# Side-chain changes in a minibinder against a DUF1330 protein

A proline near the start of a helix, with its rigid, nonpolar ring, is the most distinctive residue of the site examined here. The target was a DUF1330 domain-containing protein from Bacteroidota, and its partner was a 70-residue minibinder.

Target sequence: MAALVLVEVSIHDPELYEEYKKHTLATITKFGGRFVVRGAKTESLEGDWNPERLVILEFPNVQTAKDWWNSPEYSVAKQIRYQAAQSKMLVVESVGL

Starting binder sequence: SIAKFLEKLFNELFRIAKRNGSKKPGIAAIIVLALYGGEEPDYNKYYDEKTVKEFKKAIKKQMAEYKAQQ

Here is the predicted structure of the unmutated complex.
Amino acid sequence: MAALVLVEVSIHDPELYEEYKKHTLATITKFGGRFVVRGAKTESLEGDWNPERLVILEFPNVQTAKDWWNSPEYSVAKQIRYQAAQSKMLVVESVGL
Amino acid sequence: SIAKFLEKLFNELFRIAKRNGSKKPGIAAIIVLALYGGEEPDYNKYYDEKTVKEFKKAIKKQMAEYKAQQ
């Protein structure tokens, strides 16, 4: 069953964050992942939830998403993100539609 | 494993950059990723001569150690 990775990002170094982004797509694609949401504008419907940037990825399953997160290239690339931003990231199994 | 090697290399370069006063030591990941892709890094784009010299020394040492373990 497919999996979603949800990321909320608060960027304090936009230039460095752009460098991070250059490395992310290739790592995601290598593991069969794709962007579902890539920083699209959000509108709060309830609860006053207004993330600065929201990313949603889809992977073939939860374990593949974890393997991507732990992969050699992404293990290093995410260090750029740590210097450029504060983030929360989780993975969840999708019901698969 | 290659993942452990890359992480170890990044941590060493991060430490060198931070020690030498870089405000953006995490940019060292760009150097590591270039090396992983088999390309010569553009060291001077981000770091001063002293830091680059120390990077090259550390890279040479850690690559030799990694090769010895294969």

All structures and binding outcomes below were predicted by computation, and none was measured experimentally. Each trial altered the binder and was compared with the reference, meaning the best design up to that point.

## Trial 1: Ala3 to Tyr and Tyr46 to Arg

Ala3, in the binder's first helix, rested against target Pro72, while Tyr46, in a loop, grazed target Glu19. Changing them to Tyr and Arg gave a predicted loss. The variant could not be placed reliably on the target, and the effects of the two changes could not be separated.

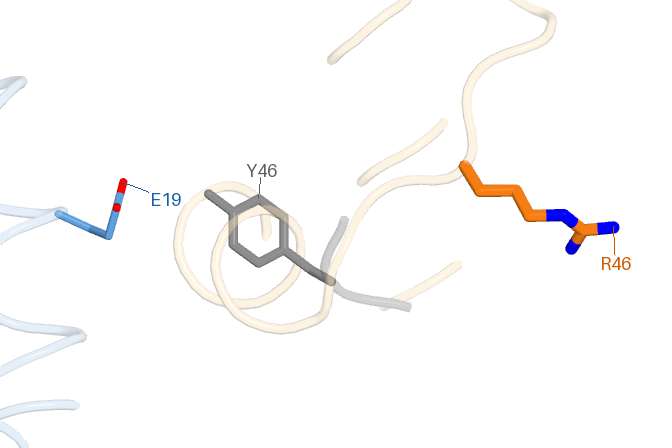
Tyr46 to Arg near target Glu19, overlaid on the earlier pose, with the old side chain gray, the new one orange and target residues blue. Throughout, dashed lines are the polar contacts of just the one model drawn; only those that persist from model to model count as bonds in the text.

## Trial 2: Phe14 to Leu

Leucine replaced Phe14, a first-helix residue in marginal contact with target Gln83. Computed binding went down, and the binder's position became uncertain. So light a contact did not readily explain the loss.

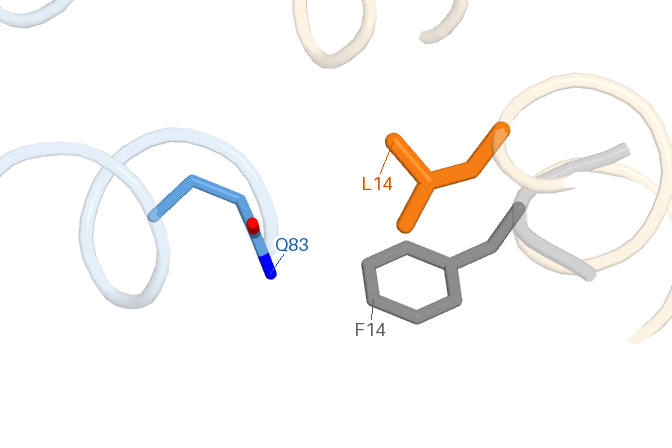
Phe14 to Leu beside target Gln83.

## Trial 3: Ala29 to Trp

Ala29, in the binder's second helix, sat against target Val76 and Ile80. The predicted effect of tryptophan there was negative. No dependable model of the complex emerged, perhaps because the indole ring could not fit where a methyl group had been.

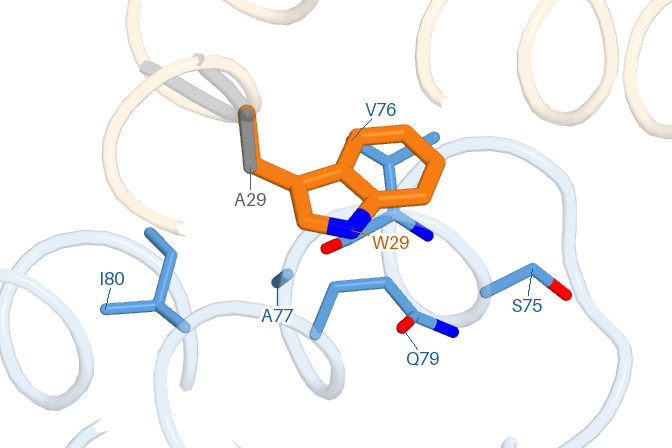
Ala29 to Trp, overlaid on the earlier pose, with target Val76, Ala77 and Ile80.

## Trial 4: Ala29 to Asp and Tyr46 to Phe

Aspartate replaced Ala29, next to target Val76 and Ile80, and phenylalanine replaced Tyr46, which brushed target Glu19. The result was a predicted loss, with no reliable binding geometry. Burying a carboxylate against nonpolar side chains is usually costly, although the loop change may also have contributed.

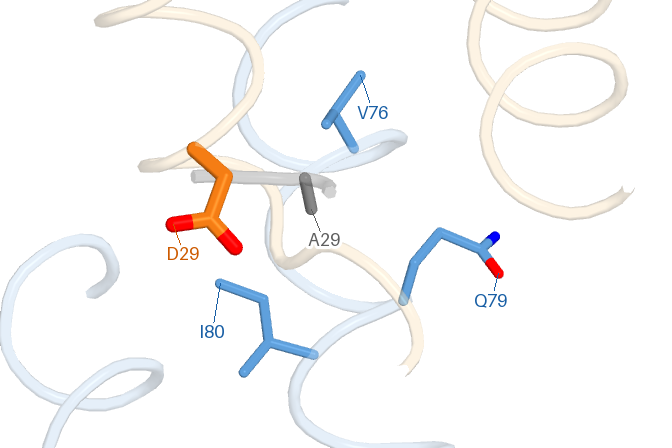
Ala29 to Asp, overlaid on the earlier pose, with target Val76, Gln79 and Ile80.

## Trial 5: Ile27 to Lys

Ile27, in the second helix, leaned on target Leu16. With lysine in its place, computed binding went up sharply, and the variant became the reference.

Lys27 lay against target Glu19 and formed a salt bridge with it, despite the nearby positive charge of target Lys22. The binder also shifted: its Glu7 met target Gln79, its Asn11 hydrogen-bonded to the same glutamine, and its Phe10 reached target Ile80. In exchange, binder Lys24 lost a salt bridge to target Asp13, and binder Ala29 and Ile30 drew back from target Val76 and Glu19, respectively. The new charge pair probably favored a position that engaged the first helix more fully.

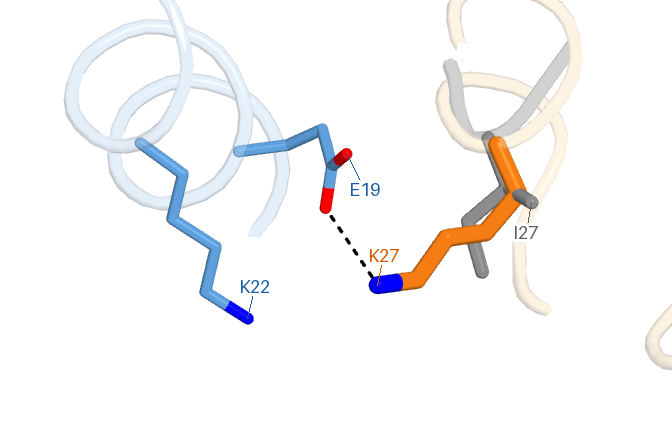
Ile27 to Lys with target Glu19 and Lys22, the old binder overlaid on the new pose.

## Trial 6: Ala3 to Leu

Binder Ala3, still against target Pro72, was changed to leucine. A large predicted loss followed, and the binder had no well-defined placement. As with tyrosine in trial 1, the larger side chain may have lacked room beside the proline.

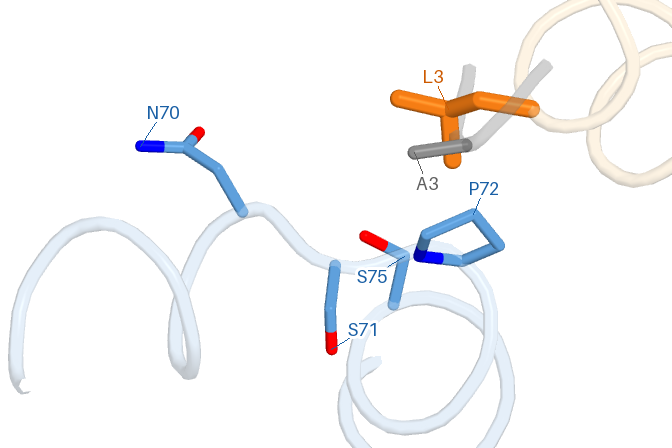
Ala3 to Leu near target Asn70, Ser71, Pro72 and Ser75.

## Trial 7: Glu7 to Asn

Glu7, in the first helix, contacted target Ser75 and Gln79 and formed a salt bridge with target Lys78. The predicted effect of asparagine was strongly negative, and the complex could not be modelled with confidence. A shorter, neutral side chain presumably could not maintain those polar contacts.

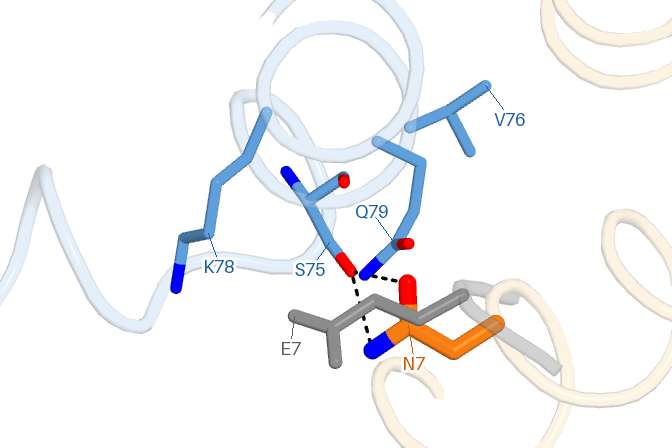
Glu7 to Asn with target Ser75, Lys78 and Gln79.

## Trial 8: Lys23 to Met and Ile30 to Glu

Lys23, in a binder loop, skimmed target Glu15, and Ile30, in the second helix, lightly touched target Glu19 and His23. Changing them to Met and Glu produced a predicted gain, and both were carried forward.

Met23 made no lasting target contact, Glu30 sat near the similarly charged target Glu19, and binder Ala29 lost a contact with target His23. These contacts did not explain the gain, and neither change could be credited alone.

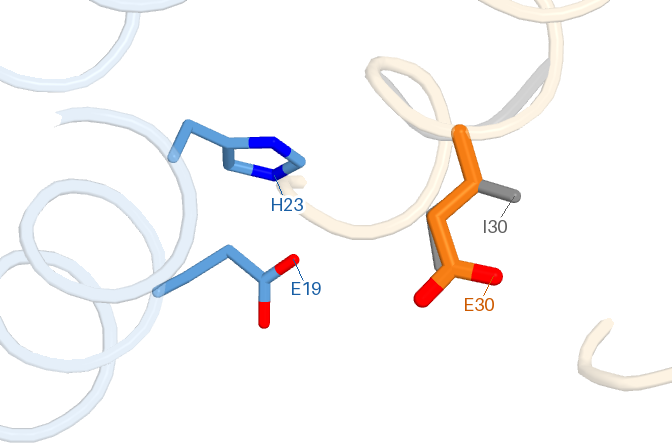
Ile30 to Glu beside target Glu19 and His23.

## Trial 9: Phe10 to Asn and Asn11 to Gln

In the first helix, Phe10 covered target Val76, Gln79 and Ile80, while Asn11 hydrogen-bonded to target Gln79. When they became Asn and Gln, computed binding went down steeply. Gln11 preserved the hydrogen bond, but Asn10 reached only the target's Gln79. Lost cover over the valine and isoleucine was the likelier cause, though neither change was tested separately.

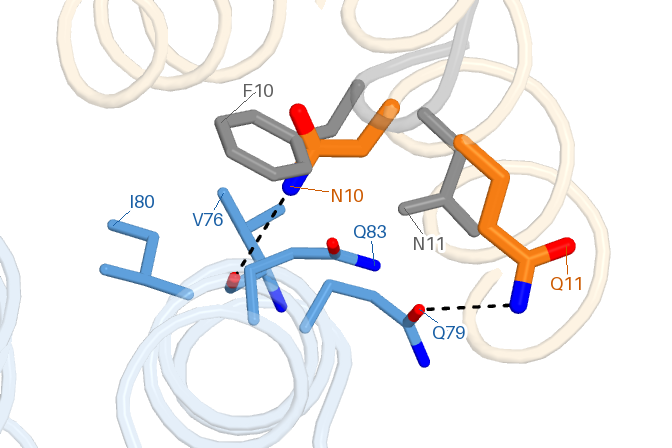
Phe10 to Asn and Asn11 to Gln with target Val76, Gln79 and Ile80.

## Trial 10: Tyr36 to Thr

Tyr36, in the second helix, lay across target Pro72 and Glu73. Threonine there brought a large predicted loss. It made no persistent contact with the target, and binder Leu6 also parted from target Val76. The short side chain apparently could not span the gap that the tyrosine had filled.

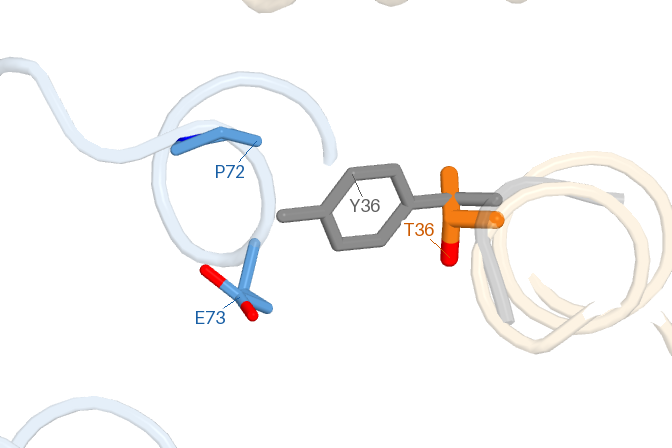
Tyr36 to Thr near target Pro72 and Glu73.

## Trial 11: Glu7 to Tyr

Tyrosine replaced binder Glu7, which hydrogen-bonded to target Ser75, touched target Gln79 and paired with target Lys78. The predicted effect was strongly negative, leaving the binder's placement in doubt. Since both a smaller and a larger neutral residue had fared badly, glutamate's charge and reach probably mattered together.

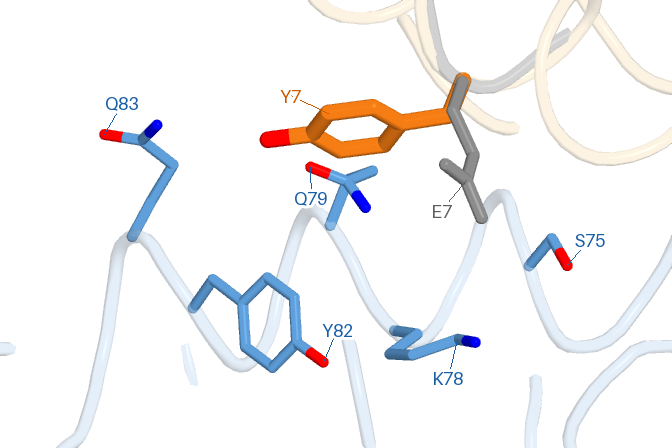
Glu7 to Tyr, overlaid on the earlier pose, with target Ser75, Lys78 and Gln79.

## Trial 12: Leu6 to Gln and Phe10 to Tyr

Leu6, in the first helix, contacted target Pro72 and Val76, and Phe10 lay over target Val76, Gln79 and Ile80. With Gln and Tyr in their places, computed binding went far down.

Gln6 kept only the proline contact. Tyr10 retained the ring's contacts and, like binder Asn11, gained a hydrogen bond to target Gln83. Binder Ala3 and Val32 picked up target Pro72 and Val76, respectively, but binder Glu7 lost its hydrogen bond to target Ser75. The new bonds may not have repaid the cost of bringing polar groups onto a nonpolar patch.

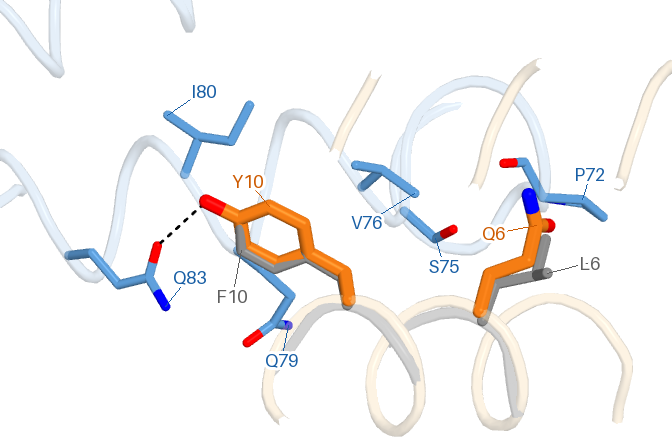
Leu6 to Gln and Phe10 to Tyr with target Pro72, Val76, Ile80 and Gln83.

## Trial 13: Gly37 to Arg

Gly37, in the second helix, had no regular partner on the target. The predicted effect of arginine was positive, and this variant became the reference. Arg37 formed a salt bridge with target Glu73, so the gain probably came from reaching an acidic group that glycine could not.

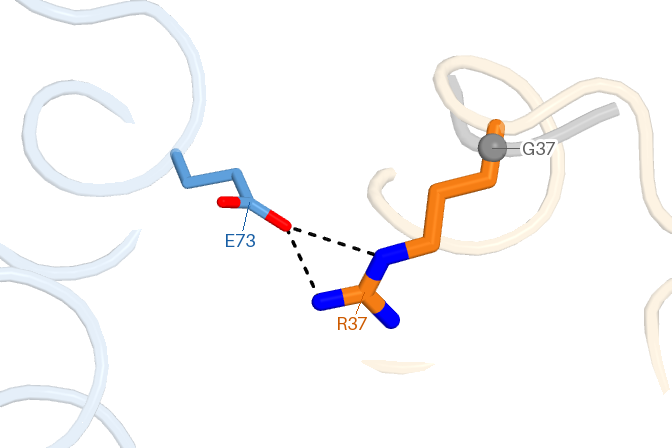
Gly37 to Arg beside target Glu73.

## Trial 14: Ala29 to Leu

Binder Ala29, now resting on target Ile80, was changed to leucine. The predicted loss was large, even though Leu29 touched target His23, Val76, Ala77 and Ile80, and binder Val32 also met that valine. Together with the tryptophan and aspartate variants, this suggested that close approach required a small, nonpolar residue, and that the extra contacts reflected crowding.

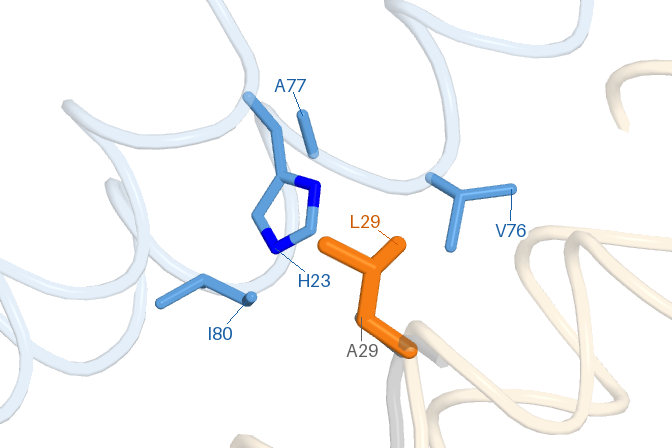
Ala29 to Leu among target His23, Val76, Ala77 and Ile80.

## Trial 15: Lys61 to Arg

Lys61, in the binder's third helix, made no sustained target contact. Arginine left computed binding essentially unchanged and was not kept. It too stayed off the interface, where a swap that preserved charge would be expected to matter little.

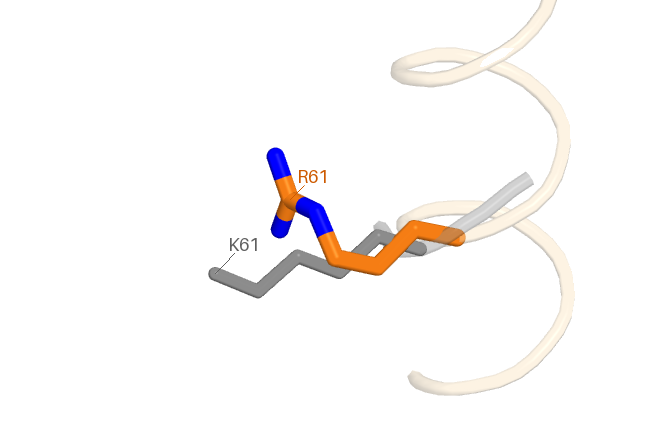
Lys61 to Arg, with no target residue near enough to show.

## Trial 16: Leu6 to Ile and Tyr36 to Phe

Binder Leu6 touched target Pro72 and Val76, and binder Tyr36 touched target Pro72 and Glu73. Changing them to Ile and Phe sent computed binding sharply down.

Each new residue held only the proline. Binder Ala29 and Leu33 lost target Ile80 and Glu73, respectively, while binder Ala3 gained the proline and binder Val32 the valine. Altered branching, the missing hydroxyl or both may have disturbed the fit.

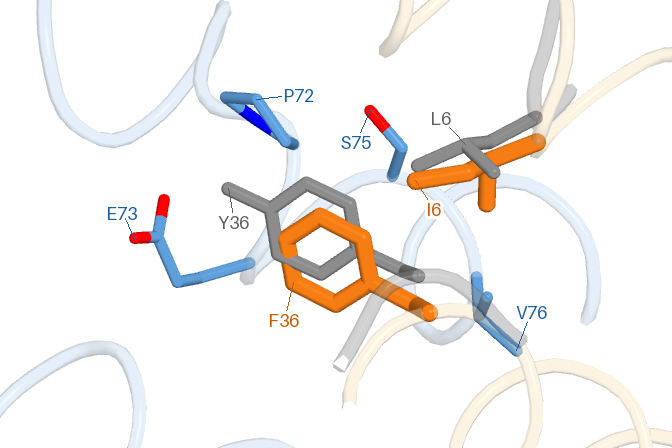
Leu6 to Ile and Tyr36 to Phe with target Pro72, Glu73 and Val76.

## Trial 17: Tyr36 to Lys

Lysine replaced binder Tyr36 against target Pro72 and Glu73. The outcome was a large predicted loss. Lys36 touched the proline but formed no salt bridge with the glutamate. The surrounding contacts rearranged as in trial 16, and binder Leu6 lost target Val76. Tyrosine's shape seemed to matter more here than a complementary charge.

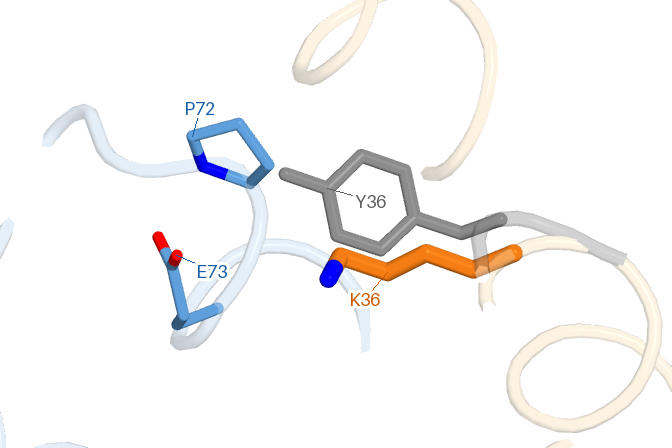
Tyr36 to Lys near target Pro72 and Glu73.

## Trial 18: Phe10 to Tyr and Tyr36 to Thr

Binder Phe10, over target Val76, Gln79 and Ile80, became tyrosine, and binder Tyr36, over target Pro72 and Glu73, became threonine. The predicted effect was strongly negative.

Binder Tyr10 and Asn11 hydrogen-bonded to target Gln83, and binder Ala3 met the proline, but Thr36 had no stable partner. Binder Leu6 and Ala29 lost target Val76 and Ile80, and binder Glu7 lost its hydrogen bond to target Ser75. Threonine alone had been very costly in trial 10, so it could have accounted for this loss.

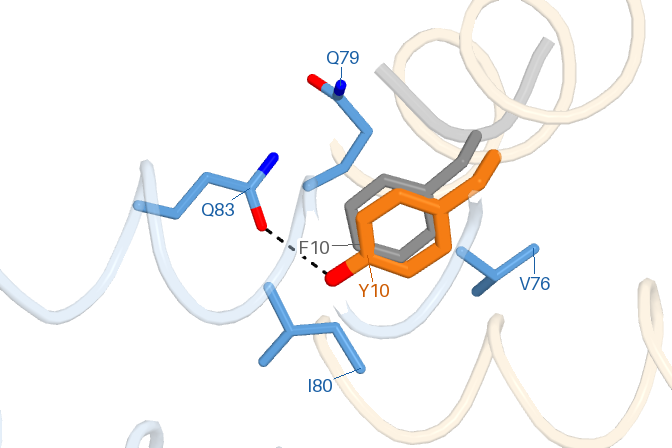
Phe10 to Tyr with target Val76, Gln79, Ile80 and Gln83.

## The best design and the target's preferences

The best design was the variant from trial 13, carrying Lys23 to Met, Ile27 to Lys, Ile30 to Glu and Gly37 to Arg. It showed a large predicted gain over the start, and its interface was modelled with confidence.

Final binder sequence: SIAKFLEKLFNELFRIAKRNGSMKPGKAAEIVLALYRGEEPDYNKYYDEKTVKEFKKAIKKQMAEYKAQQ

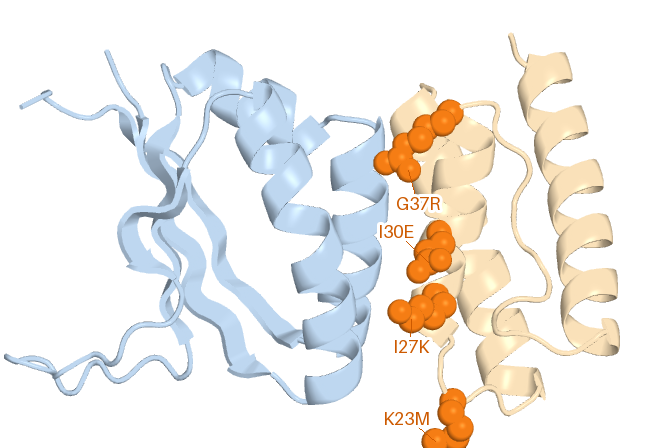
The final complex, with the target pale blue, the binder pale orange and side chains that differ from the start as orange spheres.

The predictions favored a closely fitted nonpolar center, with binder Leu6, Phe10 and Leu33 around target Val76 and a small Ala29 against target Ile80. Aromatic residues flanked it: binder Phe14 on target Leu16 and Gln83, and binder Tyr36 on target Pro72 and Glu73. At the edges, they favored positive side chains at binder positions 27 and 37, facing target Glu19 and Glu73, and hydrogen bonds from binder Glu7 and Asn11 to target Ser75 and Gln79. Binder Met23 and Glu30 were supported only as a pair.

The binder changes to avoid, by these predictions, were added bulk at positions 3 and 29, a smaller residue for Phe14, and replacement of Glu7 or Tyr36. More polar residues at positions 6 and 10 were also disfavored, although that evidence came only from paired changes.